# Fitting a nanobody to a Treponema Hpt domain

An asparagine sits amid a helical surface of our target, an Hpt domain-containing protein from Treponema, with hydrophobic and charged side chains around it. The binder is a nanobody, numbered sequentially rather than by an antibody scheme.

Target: MNDLNNQNVPKIQKAYEKCGCNYADALERFGSETLVEKIALKFLDDDSFSVLEEKMKGDDIYEKFRAAHGFKGVCANLGFSSLFELASELTEKFRAGQTEGTSEIFKELKNRKESLTGALREAAD

Starting binder: QVQLVESGGGLVQAGGSLRLSCAASGSFEEPGAMGWYRQAPGKQREVVATSLRTSLIFYADSVKGRFTISRDNDKNTVDLQMNNLKPEDTADYYCRAFLFGLSDDLEDYWGQGTQVTVSS

Predicted starting complex, target first:
């Protein structure tokens, strides 16, 4: 992002925009840029993705559903729309008892999550 | 339809404690975020504490160290333990939750509020 507003835009907002996430949605939900920043940075310590990744290695579709749904909820609340999109797709496939294509969806979700956490860490600098 | 029901408010002396409780009922998937807001007379409603998950918790600076938020995901409840209460904590306290109802979008729900009065 290199537009004219970069100097007045919170670093956390730039991280959202770089990763295709919805900062405005998070701001509307939490009512304060300070709160959004604090909660988004706490995401770096959140384990919901790690839990999903571990369940993806196993055979229990219900546990995969629960883990995907949990991560979807974190993404929805924080305005992480590009992650929410894929987490929601996983959630619905597992809800329906389906696993076809879910490894590919998860791989892309992981790539997006890694990009986002990198951008958030840079913003915290 | 989803309802949030608060309880635990009342009158307490400065330095005392209260525990607020909020239960979510109705047709929804597991709660996303649950938390507590307050509104003192003549002031804007403000966040007190919010919990997205057990480990993903935020407190307003004015209550940090004195208030503790906790969740019971089996009962869909969120509690606020308020210790060392001060007269400036006097307010209506509101439970707020973001829940996946019938849609794939988070829905924003508020409770009716419970009054906390802290006398000096």
């Amino acid at each position: 992002m290199n537009d004219l507003n970069n100097q007045n835009v919170p670093k956390i907002q730039k991280a959202y925009e770089k990763c295709g996430c919805n900062y405005a949605d998070a701001l509307e939900r939490f009512g304060s840029e300070t709160l959004v920043e604090k909660i988004a940075l706490k995401f770096l310590d959140d384990d919901s993705f790690s839990v999903l990744e571990e369940k993806m290695k196993g055979d229990d579709i219900y546990e995969k559903f629960r883990a995907a749904h949990g991560f979807k909820g974190v993404c929805a609340n924080l305005g992480f729309s590009s992650l929410f999109e894929l987490a929601s797709e996983l959630t619905e496939k597992f809800r329906a008892g389906q696993t076809e294509g879910t490894s590919e969806i998860f791989k892309e979700l992981k790539n997006r999550k890694e990009s986002l956490t990198g951008a958030l860490r840079e913003a915290a600098d | 339809q989803v309802q949030l029901v608060e309880s635990g408010g009342g009158l307490v002396q400065a330095g005392g404690s209260l525990r607020l409780s909020c239960a979510a009922s109705g047709s929804f998937e597991e709660p996303g975020a649950m938390g507590w807001y307050r509104q003192a007379p003549g002031k804007q409603r403000e966040v007190v504490a919010t919990s997205l998950r057990t480990s993903l918790i935020f407190y307003a600076d004015s209550v940090k160290g004195r208030f503790t938020i906790s969740r019971d995901n089996d009962k869909n409840t969120v509690d606020l333990q308020m210790n060392n209460l001060k007269p400036e904590d006097t307010a209506d306290y509101y439970c707020r939750a973001f829940l996946f109802g019938l849609s794939d979008d988070l829905e924003d729900y508020w409770g009716q509020g419970t009054q906390v009065t802290v006398s000096s």

Every structure and outcome here is computed, and nothing is measured. A script picks swaps in the binder, and each trial is compared with the running best. Only improvements carry forward.

## Trial 1

Q: Phenylalanine 98 rests against target Arg29, while leucine 99 has no steady partner. What does swapping phenylalanine 98 to arginine and leucine 99 to alanine do?

A: Predicted binding weakens. Arg98 still meets target Arg29, and their like charges probably repel.

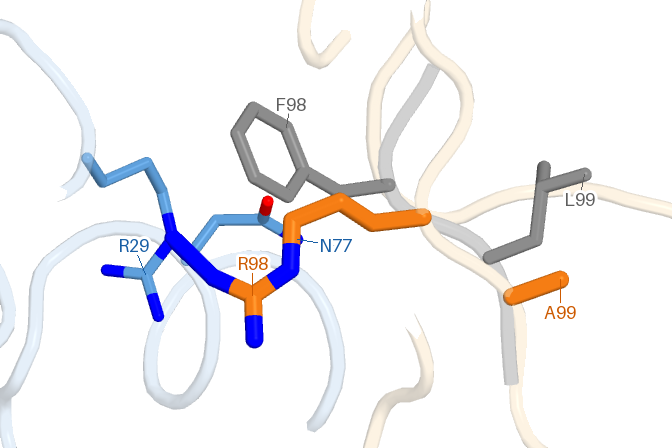
Phenylalanine 98 to arginine and leucine 99 to alanine, old side chains gray and new orange, with target Arg29 and Asn77 in blue. Each close-up shows one of several predicted models, with close polar atoms joined by dashes; the discussion ignores those that don't recur across predictions.

## Trial 2

Q: Arginine 53 forms salt bridges with target Asp46 and Asp47, and phenylalanine 98 touches target Arg29. Do arginine 53 to threonine and phenylalanine 98 to glutamate make a stronger binder?

A: No, a weaker one is predicted. Glu98 hydrogen-bonds to target Asn77, but Thr53 hardly reaches the surface, and binder Leu52 loses some packing.

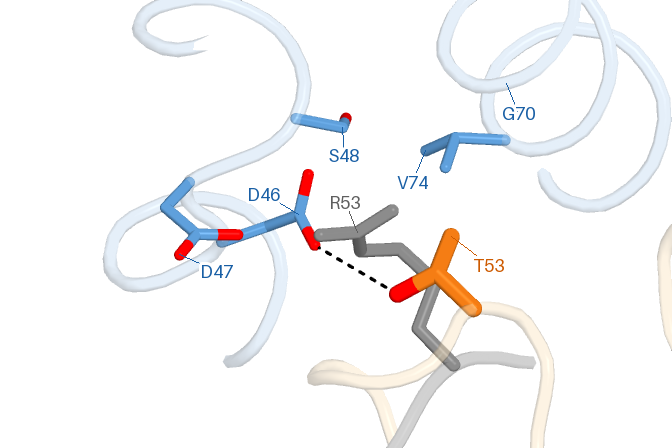
Arginine 53 to threonine, with target Asp46, Asp47 and Val74.

## Trial 3

Q: Glutamate 29 engages target His69 and Arg95, while serine 55 grazes target Asp46 and Asp47. Do glutamate 29 to proline and serine 55 to glycine loosen the hold?

A: Yes, the predicted hold is far weaker, with no reliable pose. Both swaps alter backbone flexibility, which might distort the loops.

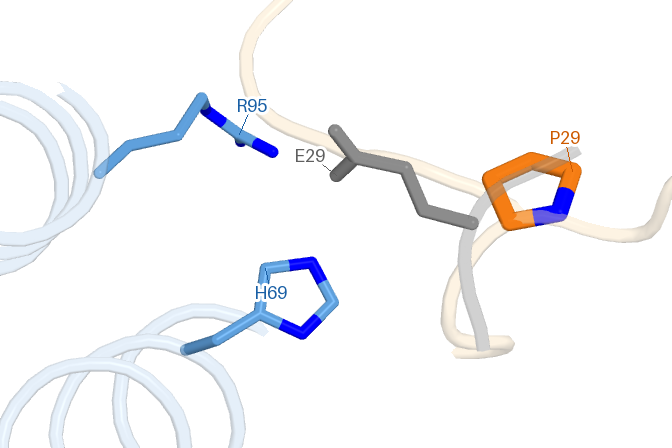
Glutamate 29 to proline, overlaid on the earlier pose with target His69 and Arg95.

## Trial 4

Q: Glycine 32 brushes target Asn77, and arginine 53 pairs with the target's two aspartates. What follows from glycine 32 to aspartate and arginine 53 to lysine?

A: Greatly reduced binding is predicted, and the binder's placement is uncertain. Burying a charge at position 32 may be costly, though neither swap is tested alone.

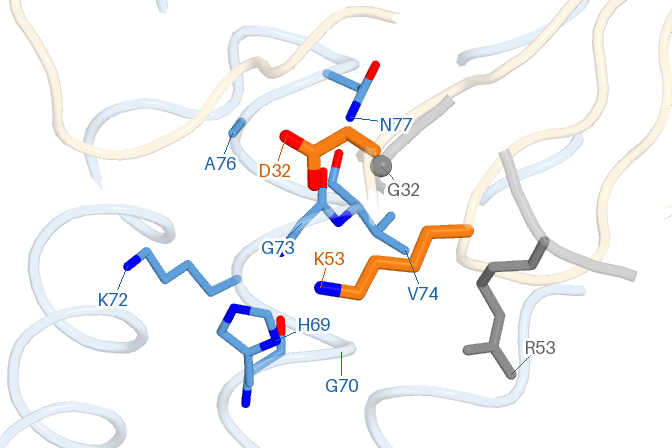
Glycine 32 to aspartate and arginine 53 to lysine, overlaid on the earlier pose with target Gly73, Val74 and Asn77.

## Trial 5

Q: Leucine 52 nestles among target Phe30, Ile39, Asn77 and Leu78, and serine 55 skims the aspartates. Would leucine 52 to phenylalanine and serine 55 to arginine make binding worse or better?

A: Worse, by prediction. Arg55 gains a salt bridge to target Asp47, but Phe52 loses target Phe30, suggesting the ring fits poorly.

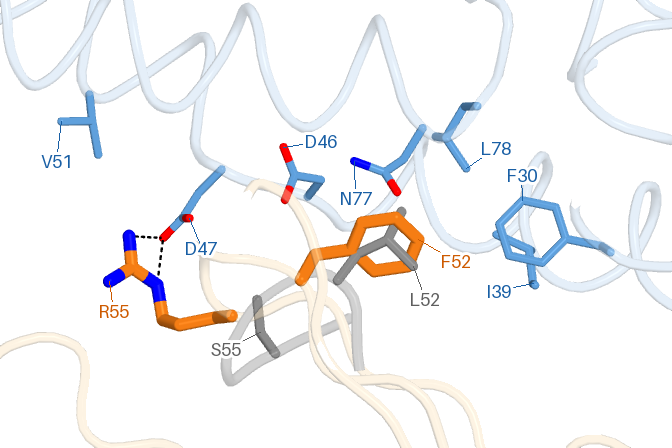
Leucine 52 to phenylalanine and serine 55 to arginine, with target Phe30, Ile39 and Asp47.

## Trial 6

Q: Threonine 50 just reaches target Ile39, and serine 55 the aspartates. Will threonine 50 to isoleucine and serine 55 to threonine worsen binding?

A: No, predicted binding improves, and both swaps enter the running best. Ile50 meets target Phe30, and binder Leu56 gains target Asp46. Added hydrophobic packing plausibly helps, though either swap could contribute.

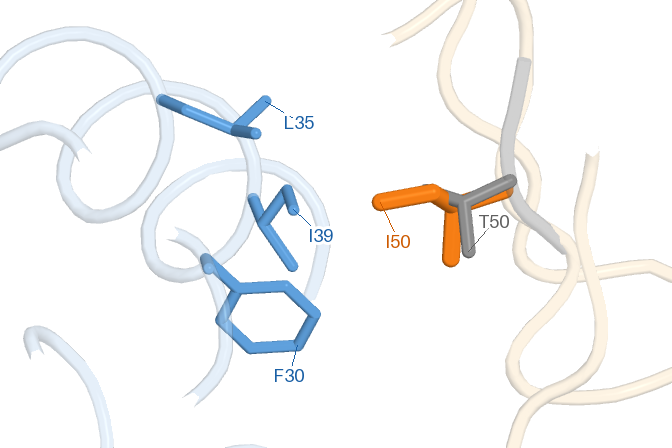
Threonine 50 to isoleucine, with target Phe30, Leu35 and Ile39.

## Trial 7

Q: Glutamate 30 hydrogen-bonds to target His69, and leucine 106 covers target Ala76 and Asn77. What do glutamate 30 to asparagine and leucine 106 to asparagine do?

A: Modelled binding weakens. Asn30 loses the hydrogen bond, Asn106 makes only glancing contact, and binder Asp104 loses its bonds to target Lys72 and Ser88. The leucine may steady CDR3, the third binding loop.

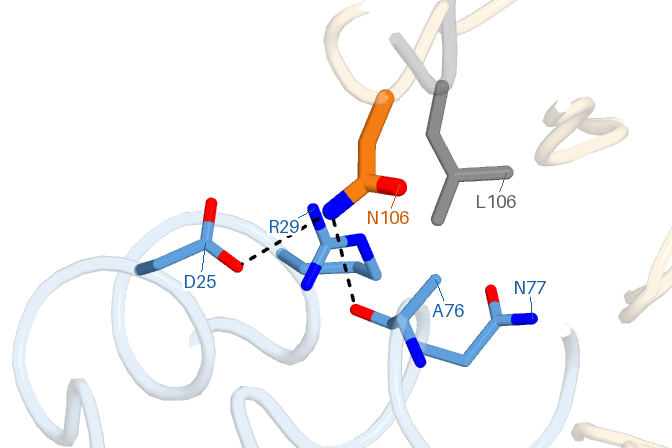
Leucine 106 to asparagine, with target Arg29, Ala76 and Asn77.

## Trial 8

Q: Glycine 32 grazes target Asn77, and arginine 53 now leans on target Ser48 and Val74. Do glycine 32 to leucine and arginine 53 to asparagine strengthen binding?

A: No, predicted binding is about the same. Leu32 finds no steady partner, while Asn53 hydrogen-bonds to target Asp46, so position 53 apparently need not be charged.

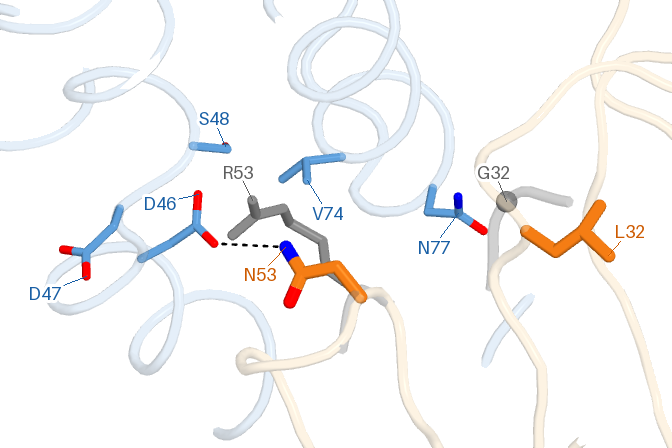
Glycine 32 to leucine and arginine 53 to asparagine, with target Asp46 and Asn77.

## Trial 9

Q: Alanine 33 hydrogen-bonds through its backbone to target Asn77, and leucine 56 touches target Lys42, Asp46 and Val74. Do alanine 33 to asparagine and leucine 56 to lysine reduce the hold?

A: Yes, sharply in the prediction, which yields no trustworthy pose. Lys56 might repel target Lys42, or Asn33 might crowd the interface.

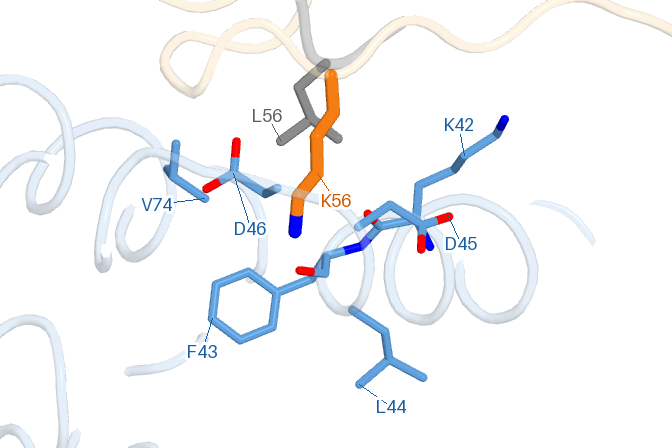
Leucine 56 to lysine, overlaid on the earlier pose with target Lys42, Asp46 and Val74.

## Trial 10

Q: Glutamate 29 forms a salt bridge with target Arg95. What is the effect of glutamate 29 to aspartate?

A: Essentially unaltered binding is predicted. The shorter acid keeps the bridge and adds a hydrogen bond to target His69, without evident benefit.

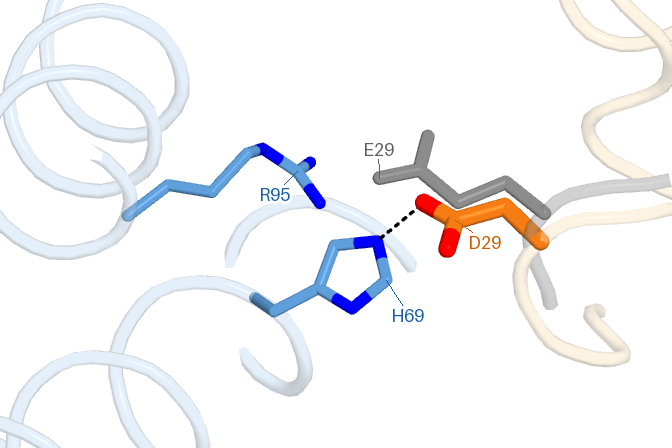
Glutamate 29 to aspartate, with target His69 and Arg95.

## Trial 11

Q: Glutamate 30 bonds to target His69, and glycine 32 brushes target Asn77. Would glutamate 30 to leucine and glycine 32 to threonine hurt or help?

A: They help predicted binding, and both join the running best. Leu30 has no steady contact, but Thr32 sits against target Gly73 and hydrogen-bonds to Asn77. A small polar side chain seems to suit that spot.

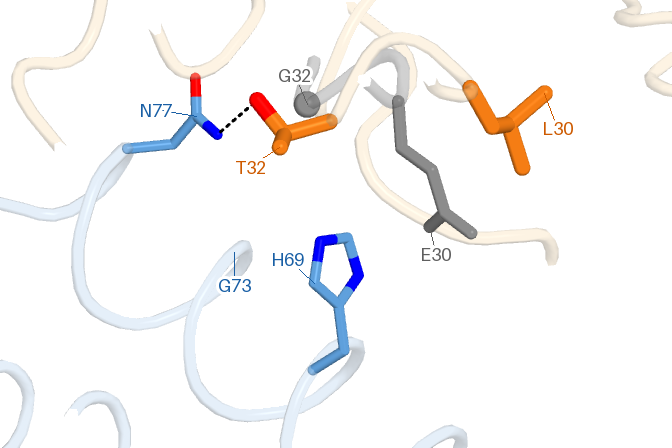
Glutamate 30 to leucine and glycine 32 to threonine, with target His69, Gly73 and Asn77.

## Trial 12

Q: Leucine 106 lies on target Ala76 and Asn77. Will leucine 106 to tyrosine bind worse?

A: Yes, far worse by prediction. Tyr106 trades both contacts for target Arg29, probably because its ring cannot fit where leucine does.

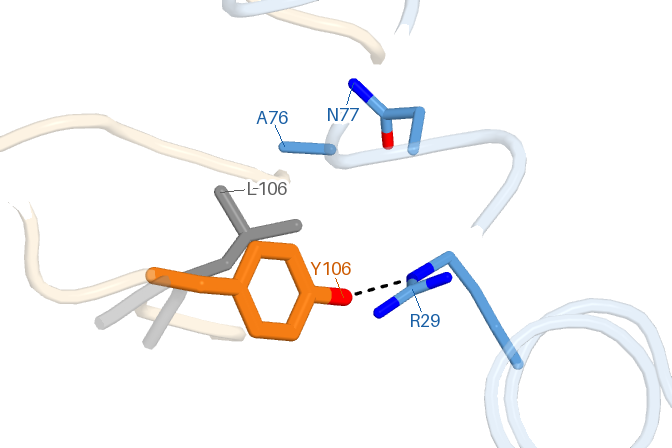
Leucine 106 to tyrosine, with target Arg29, Ala76 and Asn77.

## Trial 13

Q: Glutamate 29 engages target His69 and Arg95, and threonine 55 skims target Asp46. What do glutamate 29 to leucine and threonine 55 to lysine do?

A: Computed binding hardly changes. Leu29 loses both partners, while Lys55 bridges to target Asp47. The effects may cancel, or both may be small.

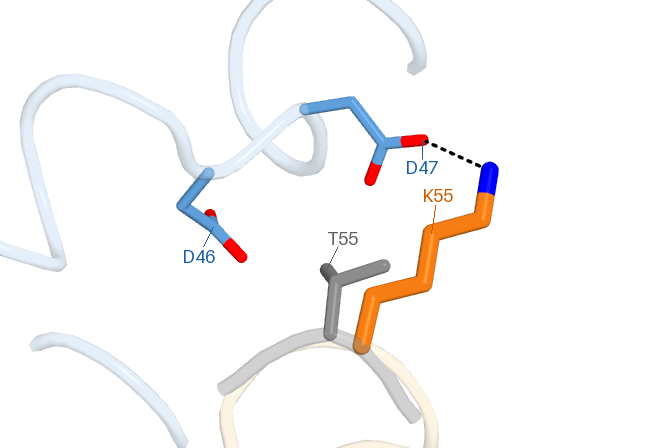
Threonine 55 to lysine, with target Asp46 and Asp47.

## Trial 14

Q: Leucine 56 contacts target Lys42 and Val74, and phenylalanine 98 contacts target Arg29. Do leucine 56 to lysine and phenylalanine 98 to glutamate make a stronger binder?

A: No, a far weaker one is predicted, in a different pose. Lys56 meets target Glu85 and Glu98 pairs with target Lys72. Charging two hydrophobic positions likely undermines the original fit.

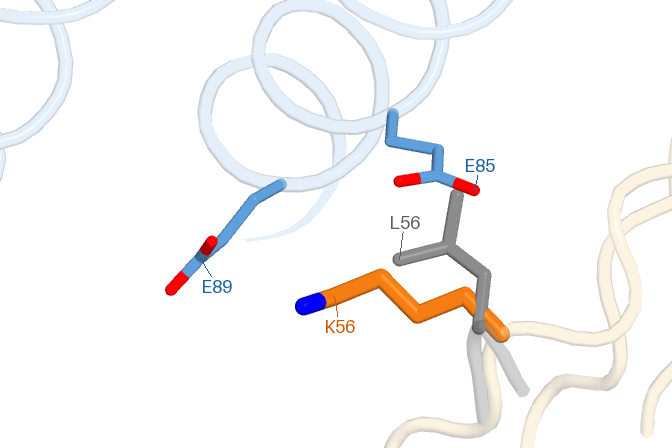
Leucine 56 to lysine, with target Glu85 and Glu89 and the old binder overlaid on the new pose.

## Trial 15

Q: Phenylalanine 58 lies across target Leu35, Lys38 and Ile39. Does phenylalanine 58 to tyrosine loosen the hold?

A: No, the predicted hold is firmer, and Tyr58 joins the running best. Its partners are unchanged, so they don't explain the gain. Elsewhere, binder Leu56 picks up target Asp46, and binder Leu106 picks up target Arg29.

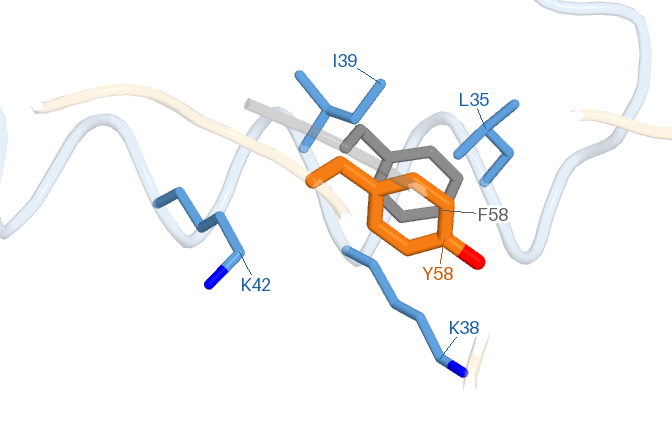
Phenylalanine 58 to tyrosine, with target Leu35, Lys38 and Ile39.

## Trial 16

Q: Threonine 32 meets target Gly73 and Asn77, and tyrosine 58 covers target Leu35, Lys38 and Ile39. What follows from threonine 32 to serine and tyrosine 58 to glutamate?

A: Much the same predicted binding. Both keep those contacts, and Glu58 adds salt bridges to target Lys38 and Lys42, perhaps offsetting the lost ring.

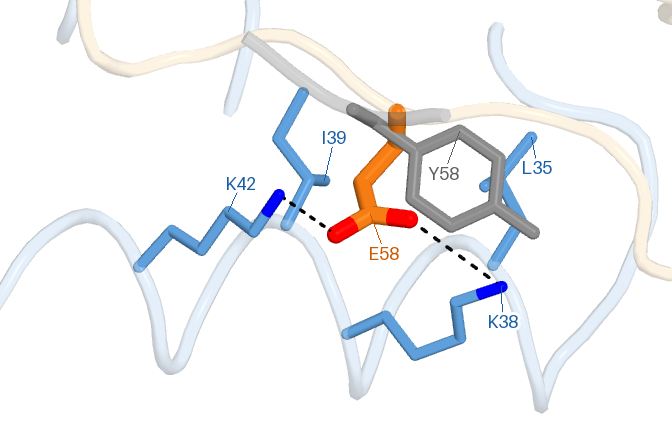
Tyrosine 58 to glutamate, with target Lys38 and Lys42.

## Trial 17

Q: Leucine 106 touches target Arg29, Ala76 and Asn77. Would leucine 106 to glycine be worse or better?

A: Far worse, as modelled. Gly106 has no steady contact, binder Phe100 loses target Lys72 and Phe84, and binder Asp104 loses target Ser88. Leucine appears to brace the loop.

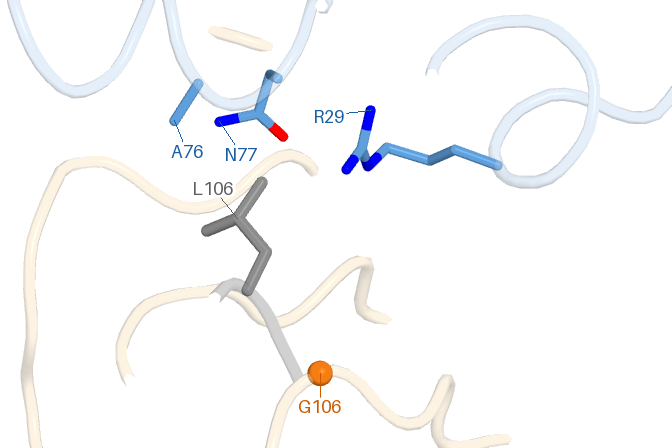
Leucine 106 to glycine, with target Arg29, Ala76 and Asn77.

## Trial 18

Q: Glutamate 29 now only grazes target His69 and Arg95, while arginine 53 bridges target Asp46 and Asp47. Will glutamate 29 to aspartate and arginine 53 to serine worsen binding?

A: No, predicted binding improves, and both are kept. Asp29 bridges to target Arg95, Ser53 hydrogen-bonds to target Asp46, and binder Thr55 bonds to both target aspartates. Serine may let the loop settle closer. Asp29 alone makes little difference in trial 10, although in an earlier design.

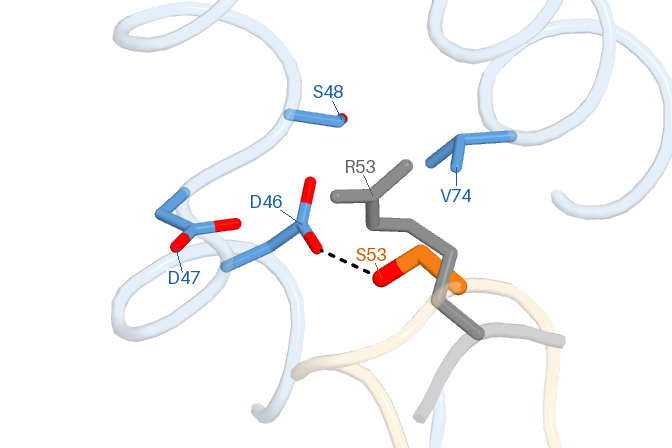
Arginine 53 to serine, with target Asp46, Asp47 and Ser48.

## What this target wants

The best design combines the swaps of trials 6, 11, 15 and 18. It is predicted to bind far better than the start, with a confidently modelled interface.

Final binder: QVQLVESGGGLVQAGGSLRLSCAASGSFDLPTAMGWYRQAPGKQREVVAISLSTTLIYYADSVKGRFTISRDNDKNTVDLQMNNLKPEDTADYYCRAFLFGLSDDLEDYWGQGTQVTVSS

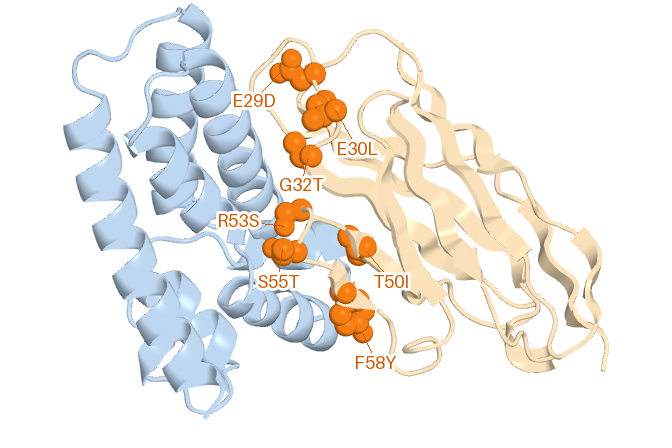
The final complex, target pale blue and binder pale orange, with side chains that differ from the start as orange spheres.

The predictions favor a hydrophobic core. Binder Ile50, Leu52, Leu56 and Tyr58 cover the target around Phe30, Ile39 and Lys42, while binder Phe98, Phe100 and Leu106 cover target Arg29, Ala76 and Asn77. Single swaps support Leu106 and Tyr58, whereas the others rest on paired swaps or contacts alone.

Around that core, they favor small polar side chains: threonine or serine at binder position 32 for target Asn77, and binder Ser53 and Thr55 for the target's aspartates. An acid at binder position 29 suits target Arg95 but seems dispensable.

They disfavor replacing binder Leu106 with a ring or with glycine. Less certainly, they disfavor charges at binder positions 56 and 98 and a ring at 52. A new salt bridge is no guarantee of better predicted binding.